# Tuning a nanobody against a CdiI immunity protein

The surface covered by this nanobody lay near the N-terminus of a CdiI immunity protein domain-containing protein from Cytophagales. It combined helical stretches with a short loop and mixed acidic, polar and aromatic side chains. All structures and binding effects described here came from computational prediction, with none measured at the bench.

Target sequence: MSLEEQHPSLFQFFAGYFPEADLDGLTDVEVVADFKKKNPQQVVQETQTALKKIPKEDSVLQEIANEANRYFETTEDAWQWVQMIRVELEK

Starting nanobody: EVQLVESGGGLVQPGGSLRLSCVGSGRSFDPKSVGWYRQAPGQEPEFLARIKRGGRERYADSVKGRFTISRDLAKSTVYLQMDYLKPEDTAVYYCNAIGAGEGFNAWGQGTQVTVSS

Folding the sequences together gives this model.
Amino acid sequence: MSLEEQHPSLFQFFAGYFPEADLDGLTDVEVVADFKKKNPQQVVQETQTALKKIPKEDSVLQEIANEANRYFETTEDAWQWVQMIRVELEK
Amino acid sequence: EVQLVESGGGLVQPGGSLRLSCVGSGRSFDPKSVGWYRQAPGQEPEFLARIKRGGRERYADSVKGRFTISRDLAKSTVYLQMDYLKPEDTAVYYCNAIGAGEGFNAWGQGTQVTVSS
Repeated sequence: MSLEEQHPSLFQFFAGYFPEADLDGLTDVEVVADFKKKNPQQVVQETQTALKKIPKEDSVLQEIANEANRYFETTEDAWQWVQMIRVELEK
Repeated sequence: EVQLVESGGGLVQPGGSLRLSCVGSGRSFDPKSVGWYRQAPGQEPEFLARIKRGGRERYADSVKGRFTISRDLAKSTVYLQMDYLKPEDTAVYYCNAIGAGEGFNAWGQGTQVTVSS
């Protein structure tokens, strides 16, 4: 079951904003800032809520990484990255 | 600003077919992907299908085999062919474009599909 099927709001966030960020000259932190600037607060809050509910499970973390075009060697590395994104989204 | 306009919804009997259209417009409409969702009253939105710029398609398990996504690049149009329609398919259908300029996702206004005798 795809990320989009399981977590539509997270798909919109990760697949919409992250895959080519380095070609646009953006860091991950800047991508999060751009998302918060371009979207209504309700959408941002919905994304925050969905991200808080993500379990530390390799299947969902690998789907997130895949949609964002990011690569992590371990589940722990992917988890730490997702937690960093969540913290940035909440600032 | 990118705009998406859905059309082709309507009333159809169970077992029937409909083809929905999503026409994209705007200065540089060139999305990374376009997909379809639906929402029935009192329910959460449900993903149905997506087609990427390269032509690869993805379907939700609930509609695989009955729904087909396709596109006409010359017309900036994405289609959803819906076959063997059931009353449970009754919903407002929305198209969504990812990466449609400016790095912002775009949504259409929706088109109503009603499957009833």

Numbering runs sequentially along each chain, without an antibody scheme. Each candidate was made from, and compared with, the best design so far, called the incumbent. All changes were in the binder.

## Candidate 1: A100→R

With A100→R in CDR3, the modelled interaction got weaker. The alanine had no steady contact to lose, yet the variant could not be placed reliably on the target. A long, charged side chain may have disturbed the loop, although no contacts were available to show this.

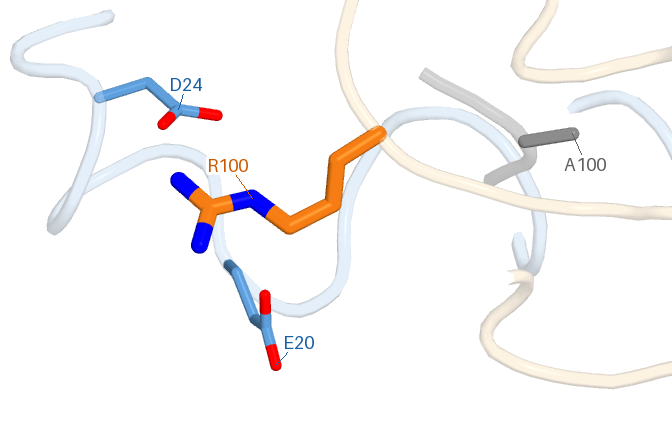
A100→R overlaid on the earlier pose near target E20 and D24, with the old side chain gray, the new one orange and target residues blue. These views use one predicted model apiece and draw its polar contacts as dashes; a bond that most other predictions lack is treated as absent in the text.

## Candidate 2: K32→T, I98→Y, G103→S

The calculation strongly disfavored K32→T, I98→Y and G103→S together. In CDR1, K32 had formed a salt bridge with target E20. In CDR3, I98 had rested against target F11 and G16, while G103 had no regular partner. No trustworthy binding mode emerged. Lost charge pairing or crowding by tyrosine could have been responsible.

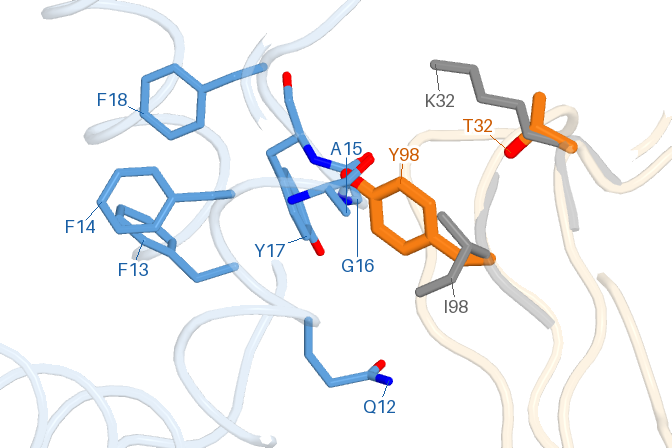
I98→Y and K32→T overlaid on the earlier pose beside target Q12 through F18.

## Candidate 3: G101→R

G101→R in CDR3 left predicted binding about the same. Where glycine had made no lasting contact, arginine formed a salt bridge with target D24, and binder E102 added a backbone hydrogen bond to the same residue. Binder I98 lost its packing against target F11, however, which may have cancelled the gain. The starting design remained the incumbent.

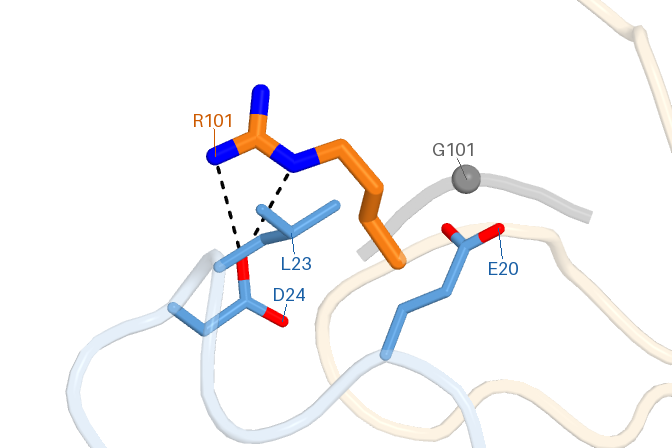
G101→R near target E20, L23 and D24, with the old binder overlaid on the new pose.

## Candidate 4: K32→Y, I98→R, E102→Q

A candidate carrying K32→Y, I98→R and E102→Q was predicted to bind far more weakly. It gave up the lysine paired with target E20 and put a charge where isoleucine had met target F11 and G16. E102 had lacked a steady partner. The complex was too uncertain to separate these effects.

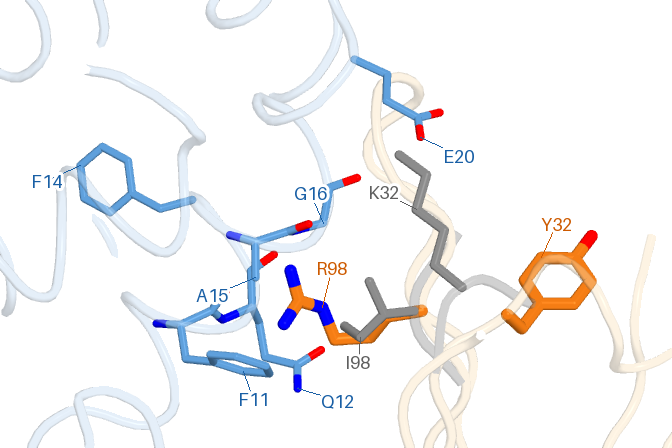
I98→R and K32→Y overlaid on the earlier pose near target F11, A15, G16 and E20.

## Candidate 5: R50→K, R58→Q, G103→K

R50→K, R58→Q and G103→K made the modelled interaction much weaker. Both CDR2 arginines had formed salt bridges with target E4, and R50 had also packed against E4 and target F11. Lysine keeps the charge but lacks arginine's flat, multi-donor tip, and glutamine is neutral. A looser hold on E4 might explain why no dependable pose appeared, though G103→K could also have contributed.

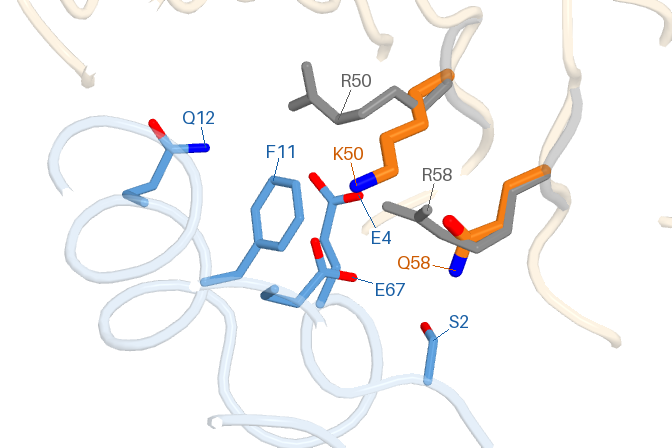
R50→K and R58→Q overlaid on the earlier pose around target E4, F11 and Q12.

## Candidate 6: K32→R, R50→F, N105→W

The combination of K32→R, R50→F and N105→W was heavily disfavored by the calculation. Position 32 stayed positive, but phenylalanine could not replace the salt bridge from R50 to target E4. In CDR3, a bulky tryptophan replaced an asparagine that had hydrogen-bonded to target Q12, including its backbone. With the docking unresolved, no single change could be blamed.

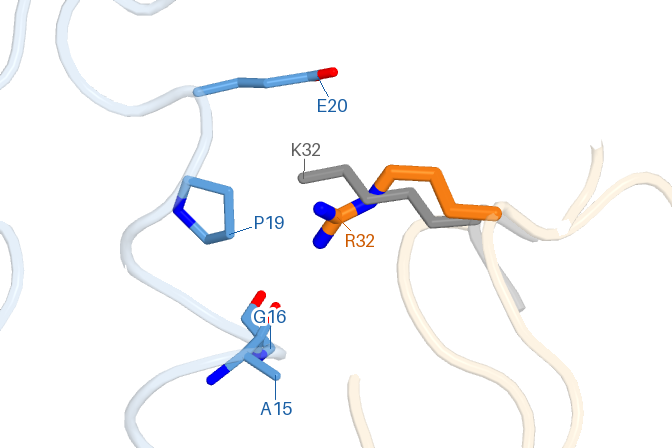
K32→R overlaid on the earlier pose near target A15, G16, P19 and E20.

## Candidate 7: G101→R, F104→Y, N105→V

With G101→R, F104→Y and N105→V, all in CDR3, the nanobody was predicted to bind far more tightly. R101 lay against target E20, L23 and D24, with a salt bridge to D24 and a hydrogen bond to the L23 backbone. Position 104 traded packing against target Y17 and K38 for a backbone-to-backbone hydrogen bond with target G16. V105 exchanged asparagine's hydrogen bonds for packing against target Q12 and Y17. Binder E102 and G103 gained backbone hydrogen bonds to target D24 and K38, respectively.

Since G101→R alone had been neutral, the gain apparently needed one or both of the other changes, perhaps to reseat the loop. All three were carried forward in the new incumbent.

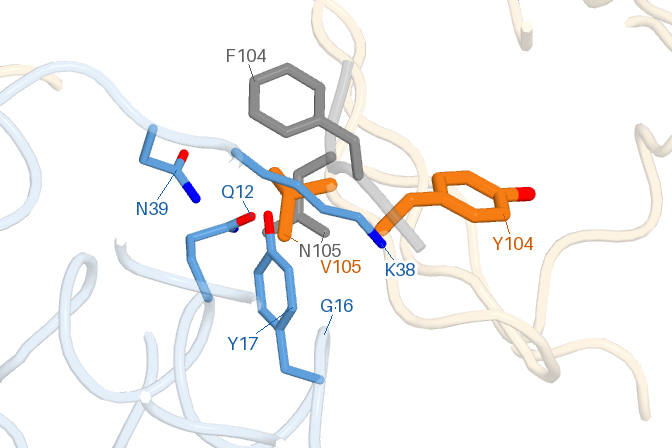
N105→V and F104→Y beside target Q12, G16, Y17 and K38.

## Candidate 8: R56→S, I98→L, A100→R

The modelled interaction was essentially unchanged by R56→S, I98→L and A100→R. Position 56 in CDR2 stayed out of steady contact, leucine covered target F11, A15 and G16 as isoleucine had, and position 100 still only grazed target E20. Binder K32 gained a hydrogen bond to the backbone of target A15, while those from R101 to target L23 and from E102 to target D24 disappeared. The incumbent stayed.

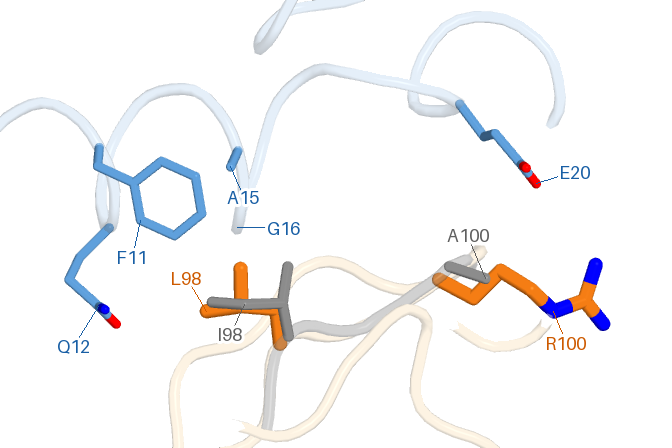
I98→L and A100→R near target F11, A15, G16 and E20.

## Candidate 9: R50→L

On its own, R50→L was predicted to weaken binding greatly. Leucine offered hydrophobic surface but could not reproduce arginine's salt bridge to target E4, and the model no longer settled on a credible complex. Together with the earlier lysine and phenylalanine variants, this suggested that the site needed arginine's combination of charge, reach and packing against target E4 and F11.

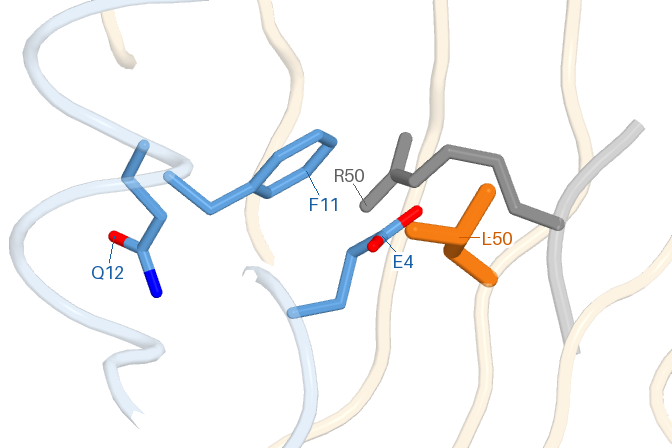
R50→L beside target E4, F11 and Q12.

## Candidate 10: R56→S

The calculation favored R56→S as a single change. Neither residue touched the target consistently, and the only contact difference was the loss of the hydrogen bond from binder R101 to the target L23 backbone. The contacts therefore did not explain the gain. S56 was carried forward in the new incumbent.

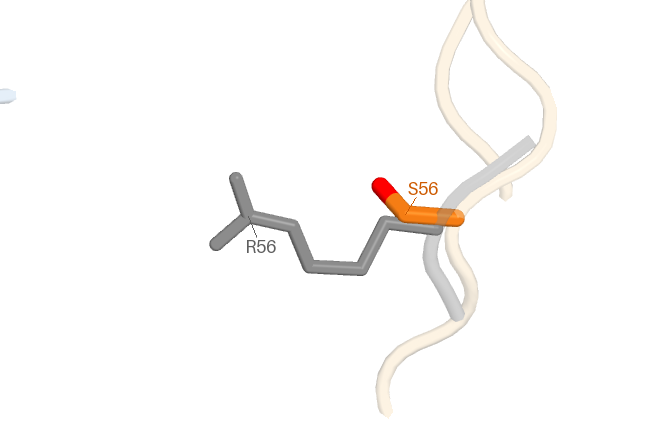
R56→S, with no target residue close enough to be drawn.

## Candidate 11: R53→T, I98→L, A100→R

After R53→T, I98→L and A100→R, the modelled interaction became much weaker. Position 53 in CDR2 had no steady contact either way. L98 kept the existing packing and added target Q12, while position 100 went from brushing target E20 to brushing G16. These small shifts did not account for the drop. The sequence differed from candidate 8 only by R53→T, which hinted at an indirect role for that arginine.

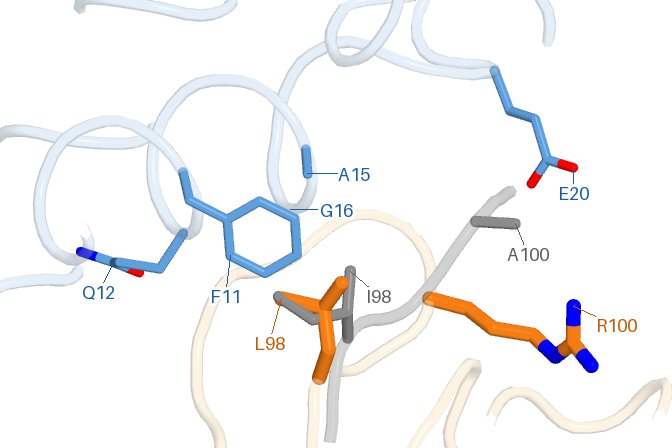
I98→L and A100→R near target F11, Q12, A15, G16 and E20.

## Candidate 12: K32→Y

K32→Y alone was strongly disfavored by the calculation. In the incumbent, the lysine only skimmed target A15 and P19, whereas tyrosine packed against target P19 and E20. Binder R53 gained a salt bridge to E20, and binder A100 gained packing against P19 and a backbone hydrogen bond with target G16. Added contacts thus accompanied a poorer prediction, and they did not reveal the cause.

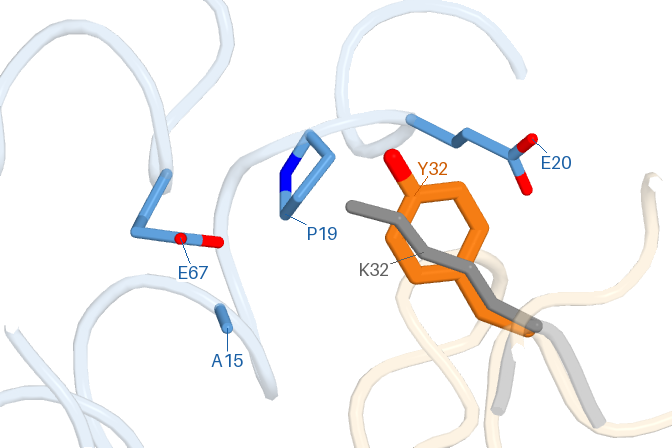
K32→Y near target A15, P19, E20 and E67.

## Candidate 13: K52→T, S56→K, V105→N

The variant with K52→T, S56→K and V105→N was expected to bind much more weakly. Neither CDR2 position made steady contact before or after. N105 recovered its hydrogen bonds to target Q12 but lost valine's packing against target Y17. That packing may have been worth more, although the CDR2 changes, including a positive charge back at 56, prevented a clean attribution.

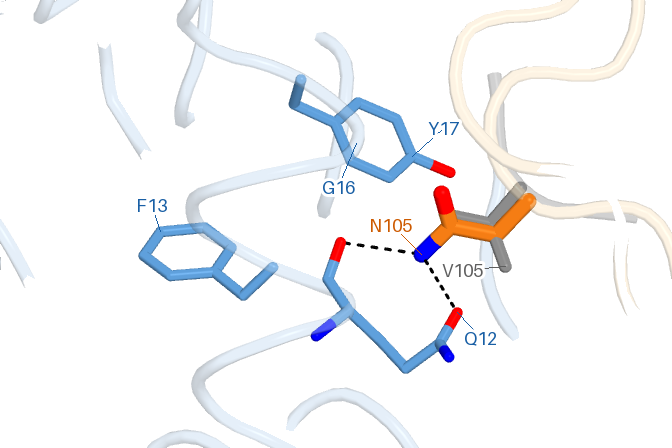
V105→N beside target Q12, F13, G16 and Y17.

## Candidate 14: G99→S

G99→S in CDR3 weakened the modelled interaction sharply. Both residues made only glancing contact with target G16, so the contacts offered no explanation. Glycine can adopt backbone angles that are costly for other residues, and the loop may have depended on that freedom.

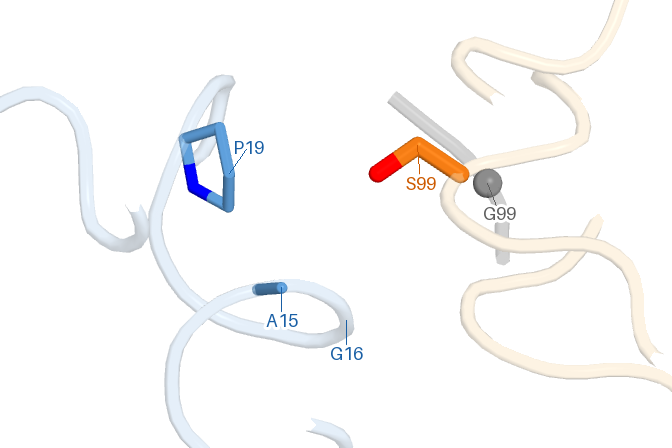
G99→S near target A15, G16 and P19.

## Candidate 15: E102→Y, G103→T, V105→Y

Predicted binding was weaker with E102→Y, G103→T and V105→Y. Position 102 lost its light contact with target D24 and K38. Glycine at 103 had skimmed target G16, Y17, D24 and K38, but threonine brushed only Y17. Y105 kept the packing against target Q12 and Y17 and hydrogen-bonded to target N39, while binder Y104 gained a hydrogen bond to target D34. These additions may not have compensated for a looser fit at 102 and 103.

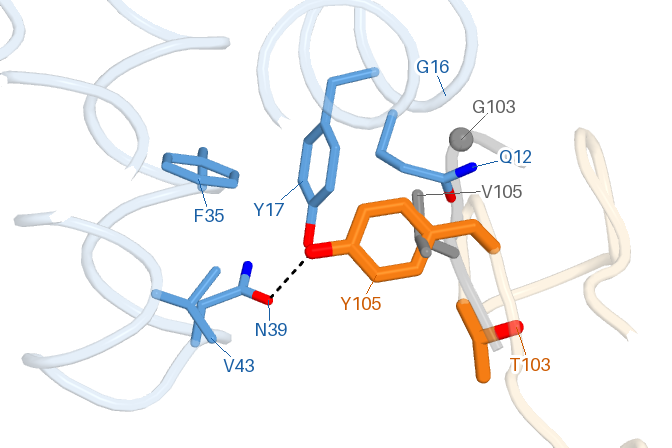
V105→Y and G103→T near target Q12, G16, Y17 and N39.

## Candidate 16: G103→L, Y104→R, V105→H

G103→L, Y104→R and V105→H were markedly disfavored by the calculation. L103 lost glycine's light contacts, and H105 packed against target Y17 but no longer Q12. R104 packed against target G16 and Y17 and formed salt bridges with target D24 and D34. However, it sat near the like charge of target K38 and lacked the backbone hydrogen bond to G16. The new ion pairs plausibly came at the expense of the loop's fit.

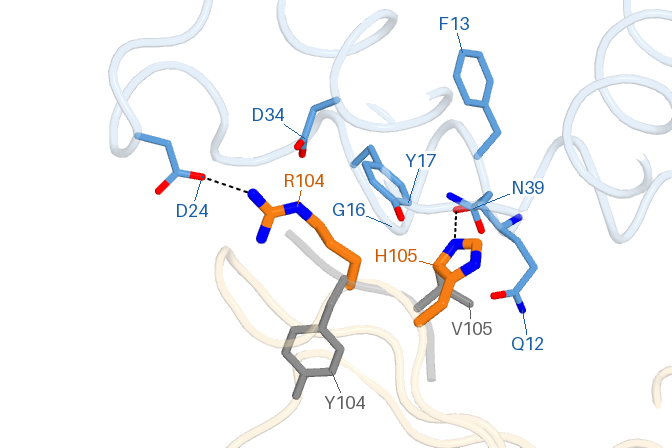
Y104→R and V105→H near target Q12, G16, Y17, D24 and D34.

## What the predictions favor on this target

The best design overall was candidate 10, carrying R56→S, G101→R, F104→Y and N105→V. It was predicted to bind far more tightly than the start, with moderate confidence in its interface.

Final nanobody: EVQLVESGGGLVQPGGSLRLSCVGSGRSFDPKSVGWYRQAPGQEPEFLARIKRGGSERYADSVKGRFTISRDLAKSTVYLQMDYLKPEDTAVYYCNAIGAREGYVAWGQGTQVTVSS

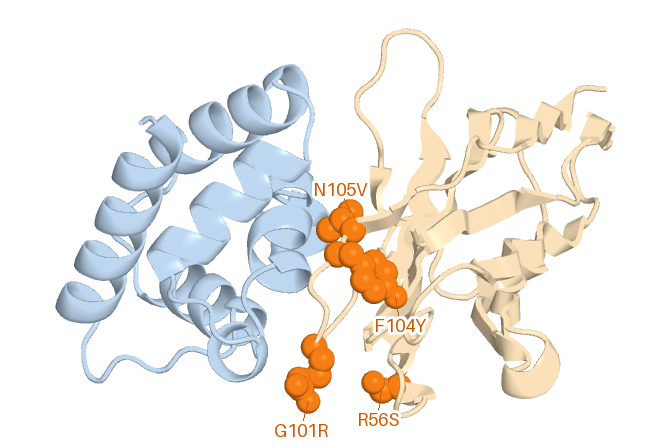
The whole final complex, with the target pale blue, the binder pale orange and side chains that differ from the start as orange spheres.

The predictions favored holding target E4 with binder arginines at 50 and 58, with the clearest evidence for R50. Framework residues surrounded this anchor: Y37 hydrogen-bonded to target E4 and Q12, F47 and A60 packed against target E5, and W107 lay against Q12. These were never varied, nor was binder N96, which also hydrogen-bonded to Q12.

In CDR3, the favored arrangement had an aliphatic residue at 98 over target F11, A15 and G16, and arginine at 101 against target L23 and D24. It also had Y104 bonding through its backbone to target G16, and a compact hydrophobic valine at 105 against target Q12 and Y17. The residues at 101, 104 and 105 were supported as a set.

Outside the direct contacts, the calculations preferred serine to arginine at 56 and glycine to serine at 99. They argued against tyrosine at 32 and against replacing R50, and more tentatively against replacing R53 or G103. Extra salt bridges or aromatic contacts were not enough by themselves to improve predicted binding.